A binder for the bacterial type IV pilus assembly protein PilM faced a mixed chemical problem. The site spanned strands, helices and loops, with hydrophobic side chains lying among charged groups and exposed backbone. Covering the nonpolar surface meant also finding partners for polar groups that would lose their water.

The target sequence was: MKKTKAIKFKESVGIDIGSHSVKVVHLKRLHEGFKLLNYEIRPTIPIDVEYVPSDLRPDRFAPVIVEILKTLHINPKKIQHLVTSVGGDNTSIKQIKTIFLPDDELESALFFEAKKHIPISGTDMVLDYQVISVEEKTNNMNILLAATSKELLNEHTNILTTAGLTPNIVDIDSLAVANSFILNAFVEEGVYILLNLGAHRTNMVIWGPEAKFFARDIPYGGYNFTRDIMRKRQMEWQEAENYKMEWGLLDDPSRAGTQTISMLDISEKATEDAIVEELRRSLRFYVKEAGNSDFRKVYLMGGTAKLRGLPEYIQEKVNIPTDVFHPFINVEMPEKFEDKKDPQLALAIGLAMRLE

The starting design, an 82-residue minibinder, was: MYTVRRSDDRALVRYVYTEGGRRYARLRDGRRIRMGADLSPEEREILSTNFPIRPEPDGELRFYRWFRVAFILEYDDEEERR

Computed backbone of the complex, before any changes:
Amino acid sequence: MKKTKAIKFKESVGIDIGSHSVKVVHLKRLHEGFKLLNYEIRPTIPIDVEYVPSDLRPDRFAPVIVEILKTLHINPKKIQHLVTSVGGDNTSIKQIKTIFLPDDELESALFFEAKKHIPISGTDMVLDYQVISVEEKTNNMNILLAATSKELLNEHTNILTTAGLTPNIVDIDSLAVANSFILNAFVEEGVYILLNLGAHRTNMVIWGPEAKFFARDIPYGGYNFTRDIMRKRQMEWQEAENYKMEWGLLDDPSRAGTQTISMLDISEKATEDAIVEELRRSLRFYVKEAGNSDFRKVYLMGGTAKLRGLPEYIQEKVNIPTDVFHPFINVEMPEKFEDKKDPQLALAIGLAMRLE
Amino acid sequence: MYTVRRSDDRALVRYVYTEGGRRYARLRDGRRIRMGADLSPEEREILSTNFPIRPEPDGELRFYRWFRVAFILEYDDEEERR
Repeated sequence: MKKTKAIKFKESVGIDIGSHSVKVVHLKRLHEGFKLLNYEIRPTIPIDVEYVPSDLRPDRFAPVIVEILKTLHINPKKIQHLVTSVGGDNTSIKQIKTIFLPDDELESALFFEAKKHIPISGTDMVLDYQVISVEEKTNNMNILLAATSKELLNEHTNILTTAGLTPNIVDIDSLAVANSFILNAFVEEGVYILLNLGAHRTNMVIWGPEAKFFARDIPYGGYNFTRDIMRKRQMEWQEAENYKMEWGLLDDPSRAGTQTISMLDISEKATEDAIVEELRRSLRFYVKEAGNSDFRKVYLMGGTAKLRGLPEYIQEKVNIPTDVFHPFINVEMPEKFEDKKDPQLALAIGLAMRLE
Repeated sequence: MYTVRRSDDRALVRYVYTEGGRRYARLRDGRRIRMGADLSPEEREILSTNFPIRPEPDGELRFYRWFRVAFILEYDDEEERR
């Protein structure tokens, strides 16, 4: 044990490969906390082009990553620690409770459990787990179980190797979101809801210091908001995207008298309402499974967290305080970045802050 | 070309638990460490390797339990790659 010390990394790179953009964060480890060395957010599709879900391919991402590394002056062969993540339908996370078992018996039992309950398509399942806690009175183990397919893992790592990179760790999106929050927020007791609002989906995480972990995907994101604006206001994609960025859910006062709603628009649920409905459904399920819960706050992350009016809308509809998360509390910011506390970096920061 | 290693194969801390309102880290060798301000240099090193440290506005150092679950990639002959 003393002969084999863990390698301590001085610098780390976190890469968040999203459906619409790539986010890269370069951190230096300090004695206490981290320092931001550099970062970049770069779209994978031209800004004026509609980003439809079916256009997500590995060959589209690798060139973007290469350009980011050049811009940041990062030599891919000299990266000491590189962390990325996977998510979506081909990954599964479940917290289970079982009677205390020795480590060798536990691993076998958990592999069998994962095969029964985690719907992983593809050739082979890749599994990891963590004993979160042991309950002294009942001698039960609380275990976080995560699985993905070898196929998905290979597809994701191939994007990075095509860009000249060799990843050290492939994390899971919802866990990295939780870790970003845990490391960068003042957390009181109670239960928190984290919404990582992406382009095509929202990753919802329920976490608290003593709470059961829960995560799921909501199939709505920034794309859906832009489509709503196109339909409601009769705008083309680029104009609607610009409107979304400037006004969000608000009405532009210079367009007074344009409140006419088409018959189609009346019959379709707004994206913010669909997200709230899915959030409420998930909260009801969580209470049923985990018991009465003190929901303290909703935090918004991701690029769509910047949508004006969205925090107020969610707070009104679910009666839980709602704010935008800024993932830089435990990150020393050089003077040139002091205005760059972007919630879109929340996942990438969580990846870069990973010890191992 | 890579294998996947479990995230805690090399972790010194096996799990965390609460007893009598106090938080403890159970080590794989059977020892336990009370997580708090009064740590020996050895105990601090062990905990800081397994838990991120965050300075708080009140000047206290806090050790935060986080999720280790991930797919650790190991490559053959990484140090001898040419």

All structures and effects described here were predicted by models, and none was tested in the laboratory. In each round, edits were made to the working design, the best binder found up to that point.

## Round 1: S7K and Y64M

The binder's loop residue S7 hydrogen-bonded to target D128 through both backbone and side chain, while its strand residue Y64 rested against target I182. Together, S7K and Y64M were predicted to diminish binding and were dropped. M64 touched target I182 and L183, but K7 found no stable partner. Losing the serine's hydrogen bonds was a plausible cause, although the edits were not separated.

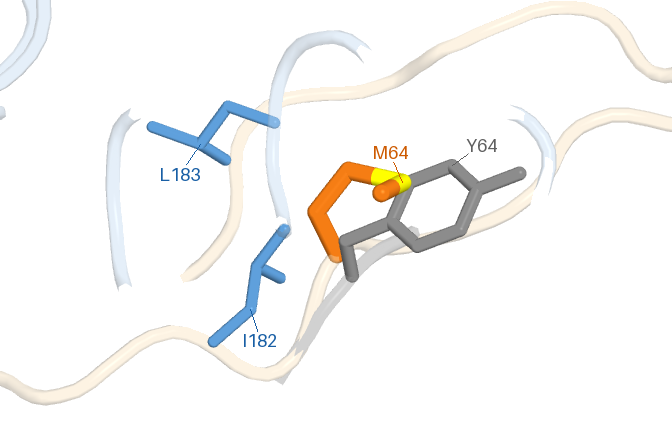
Y64M beside target I182 and L183, with the old side chain gray, the new one orange and target residues blue. Only one of the repeated predictions is pictured each time, with dashes for its possible hydrogen bonds; the text follows the consensus of the predictions, so the two can differ.

## Round 2: P52H

P52H replaced a binder strand proline that touched target L183. The variant was predicted to bind more tightly and became the working design. H52 reached both I182 and L183 on a target helix, and binder R23 gained a salt bridge to target E210. A larger side chain may have covered the helix better, or removing proline may have eased the strand's geometry.

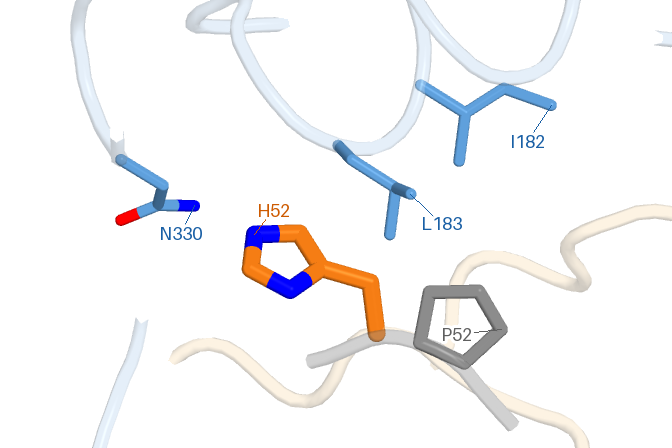
P52H near target I182, L183 and N330, with the old binder laid onto the new pose.

## Round 3: V4W and H52F

V4W and H52F altered two binder strands, where V4 touched target V126 and H52 touched target I182 and L183. Predicted binding stayed about level, and neither edit was kept. W4 spread over target V126, L153, T157 and V170 and hydrogen-bonded to N154. However, binder Y2 lost its own bond to that asparagine, and F52 retained only target L183, so gains and losses may have cancelled.

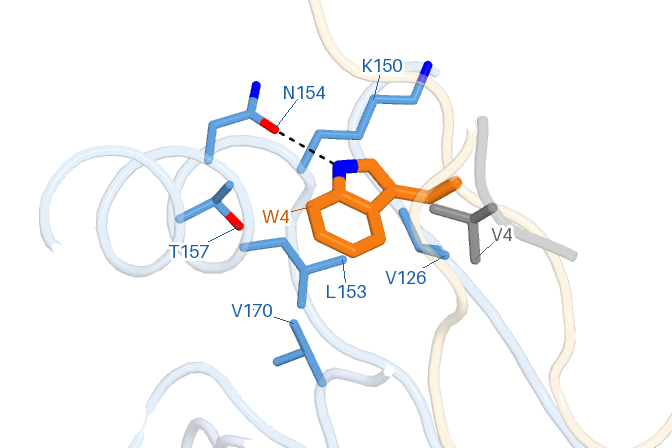
V4W among target V126, L153, N154, T157 and V170.

## Round 4: E45A and V69D

Binder E45, in a helix, had no lasting target contact, whereas binder V69, in a loop, lay against target D128, Y129, Q130, L144 and L175. E45A with V69D left predicted binding essentially unchanged and was set aside. D69 sat against target Y129, L144, A146 and L175. A carboxylate is usually costly in such nonpolar company, and the contacts did not explain this tolerance.

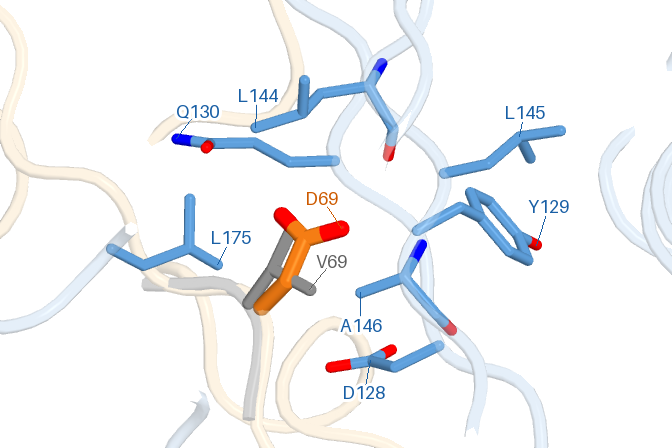
V69D with target D128, Y129, Q130, L144, A146 and L175.

## Round 5: R14A and R68K

Binder strand residue R14 formed a salt bridge with target D103. Binder loop residue R68 formed another with target E356, and its backbone bonded to target Q130 and R354. With R14A and R68K, the design was predicted to bind far more weakly, and the pair was rejected. K68 preserved the arginine's interactions, but A14 lost its partner, the pose shifted, and binder Y2 and V4 lost contacts. This suggested, without proving, that the bridge to target D103 helped position the binder.

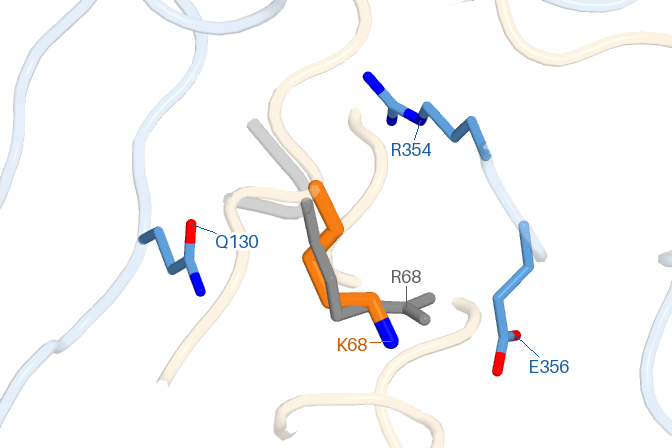
R68K alongside target Q130, R354 and E356.

## Round 6: R68V and F71L

R68V removed the arginine paired with target E356, and F71L replaced a binder strand residue enclosed by target V126, L127, D128, A147, T148, L153, V170 and I172. The combination was predicted to diminish binding, so the working design stood. Both positions kept their backbone hydrogen bonds, but the salt bridge vanished and L71 no longer reached target L127, D128, A147 or L153. An underfilled pocket was a likely cause, though neither edit was tried alone.

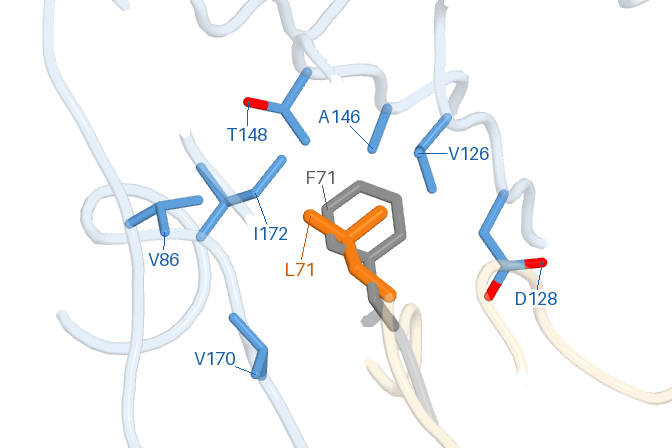
F71L amid target V126, D128, T148, V170 and I172.

## Round 7: T18E

T18E changed a binder strand residue that only grazed target V134 and E136. It made no appreciable difference to predicted binding and was not retained. E18 formed no persistent contact, probably because it lay at the margin of the interface.

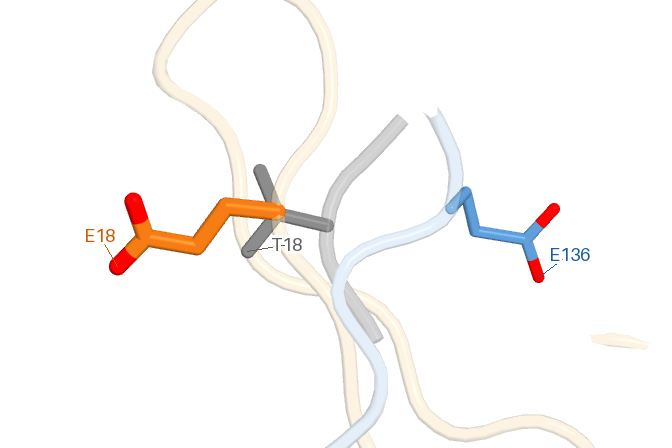
T18E near target E136.

## Round 8: Y2Q and F71Y

Binder loop residue Y2 touched target K150 and T157 and hydrogen-bonded to N154, while binder F71 occupied its largely nonpolar pocket. The design carrying Y2Q and F71Y was predicted to bind about as tightly as before and was not adopted. Q2 merely brushed target T157, whereas Y71 kept most of the ring's contacts and added hydrogen bonds to target T148. The pocket seemed to accept a hydroxyl, perhaps offsetting the loss at position 2.

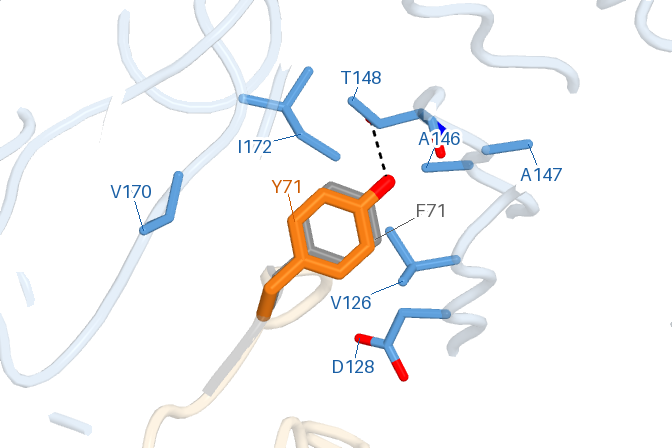
F71Y with target V126, D128, T148, V170 and I172.

## Round 9: R65Q and W66L

At the end of a binder strand, R65 leaned on target I132 and bonded to its backbone. The next residue, W66, lay in a loop against target N179, R354 and L355. R65Q and W66L were predicted to boost binding, and both entered the working design. Q65 kept the hydrogen bond, while L66 met target N179, I182 and L183 and bonded through its backbone to target Q130. Leucine may have fitted the helix's aliphatic face better, but the credit belonged to the pair.

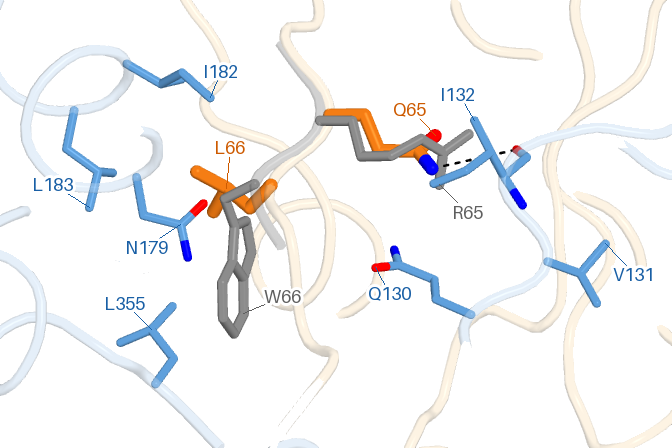
W66L and R65Q among target Q130, I132, N179, I182, L183 and L355.

## Round 10: L12P and F67M

In the binder's loops, L12 lay along target K3 to A6, and F67 nestled among target L144, L175, A178, N179, I182, W207 and F213. Predicted binding held steady with L12P and F67M, which were not carried forward. P12 had no stable contact, and M67 kept target L175, N179 and F213. Packing against the target's N-terminal segment may have mattered little.

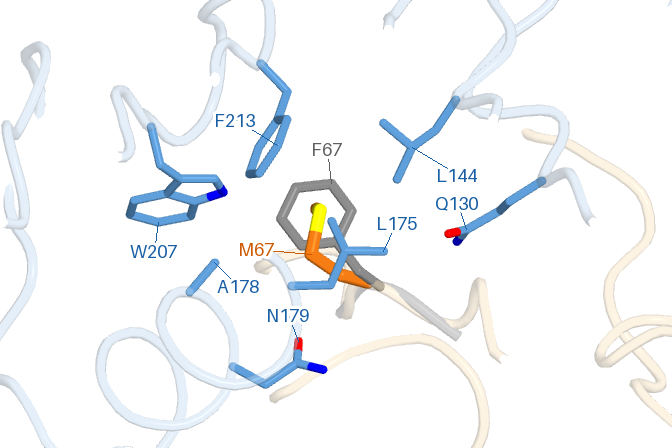
F67M among target L144, L175, N179, W207 and F213.

## Round 11: R10K and Y64F

Binder loop residue R10 touched target I7 and made a backbone hydrogen bond to target K3, despite their like charges. Binder Y64 contacted target V187, W207 and P209 and bonded to the V187 backbone. R10K with Y64F was predicted to be roughly neutral, leaving the working design in place. K10 disengaged, and F64 retained target V187 and P209. The lost bonds may have been worth little, or reduced repulsion may have compensated.

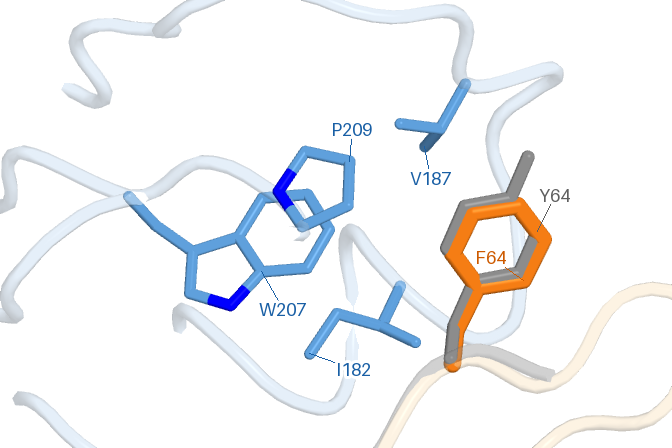
Y64F beside target I182, V187, W207 and P209.

## Round 12: R68L

Binder R68 now rested on target Q130, with backbone hydrogen bonds to target Q130 and R354. R68L was predicted neither to boost nor to diminish binding and was not kept. L68 reproduced all these contacts, implying that this position worked mainly through its backbone.

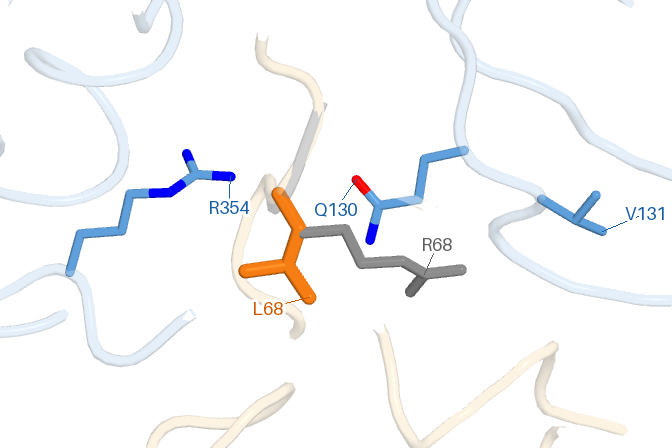
R68L next to target Q130, V131 and R354.

## Round 13: R68L and Y75W

R68L was tried again, now with Y75W, at a binder loop position that touched target T166 and bonded to the backbone of target P167. Predicted affinity was much the same, and the working design remained. L68 kept its contacts, and W75 additionally reached target T157 and T161. Binder L73, however, stopped packing against target P167 and N168, possibly cancelling the gain.

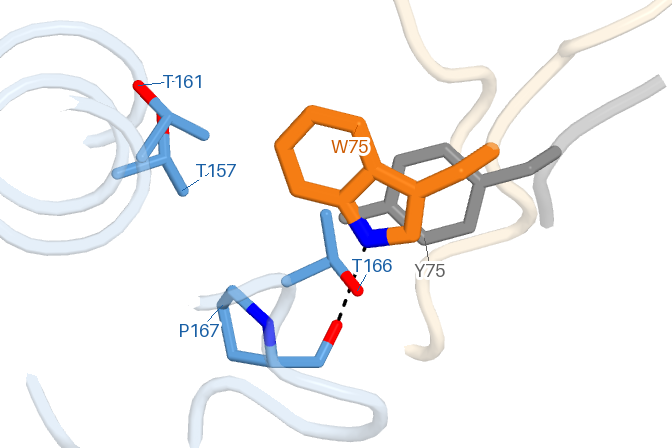
Y75W with target T157, T161, T166 and P167.

## Round 14: F67M

F67M alone replaced the binder ring seated among target L144, L175, W207, F213 and their neighbours. The variant was predicted to bind about equally well and was not adopted. M67 lost target A178, I182 and W207 but kept L144, L175, F213 and the backbone bond to N179. A flexible hydrophobic chain apparently filled enough of this pocket.

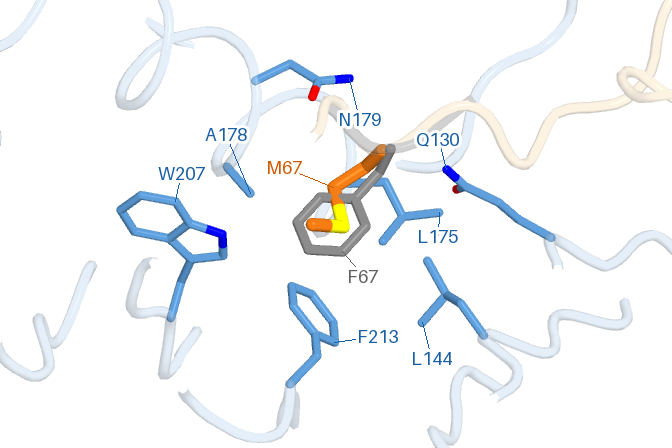
F67M surrounded by target L144, L175, A178, N179, W207 and F213.

## The final design and the site's preferences

The best design carried P52H, R65Q and W66L. It had a confidently modelled interface and was predicted to bind far more tightly than the starting binder.

Its sequence was: MYTVRRSDDRALVRYVYTEGGRRYARLRDGRRIRMGADLSPEEREILSTNFHIRPEPDGELRFYQLFRVAFILEYDDEEERR

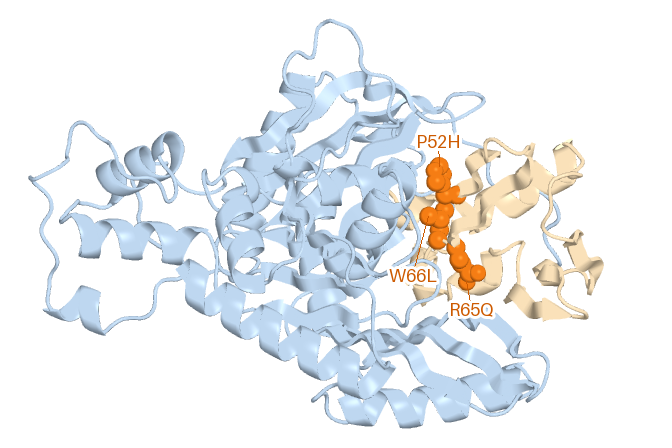
The final complex, with the target pale blue, the binder pale orange and side chains that differ from the start as orange spheres.

Binder residues 65 to 73 formed the core of the modelled interface, making backbone hydrogen bonds to target D128, Q130, N168, V170, N179 and R354. Within this stretch, the predictions favored glutamine at 65 paired with leucine at 66. They accepted phenylalanine or methionine at 67 and arginine or leucine at 68, and appeared to prefer an aromatic ring at 71. Outside it, they favored histidine over proline at binder position 52, facing target I182 and L183.

The predictions also argued for keeping binder S7 and R14 as partners for target D128 and D103, and against shrinking binder F71, although each of these inferences rested on paired edits. Tryptophan at binder position 4 or 75 covered more of the target, but neighbouring contacts were lost and those designs showed no predicted gain.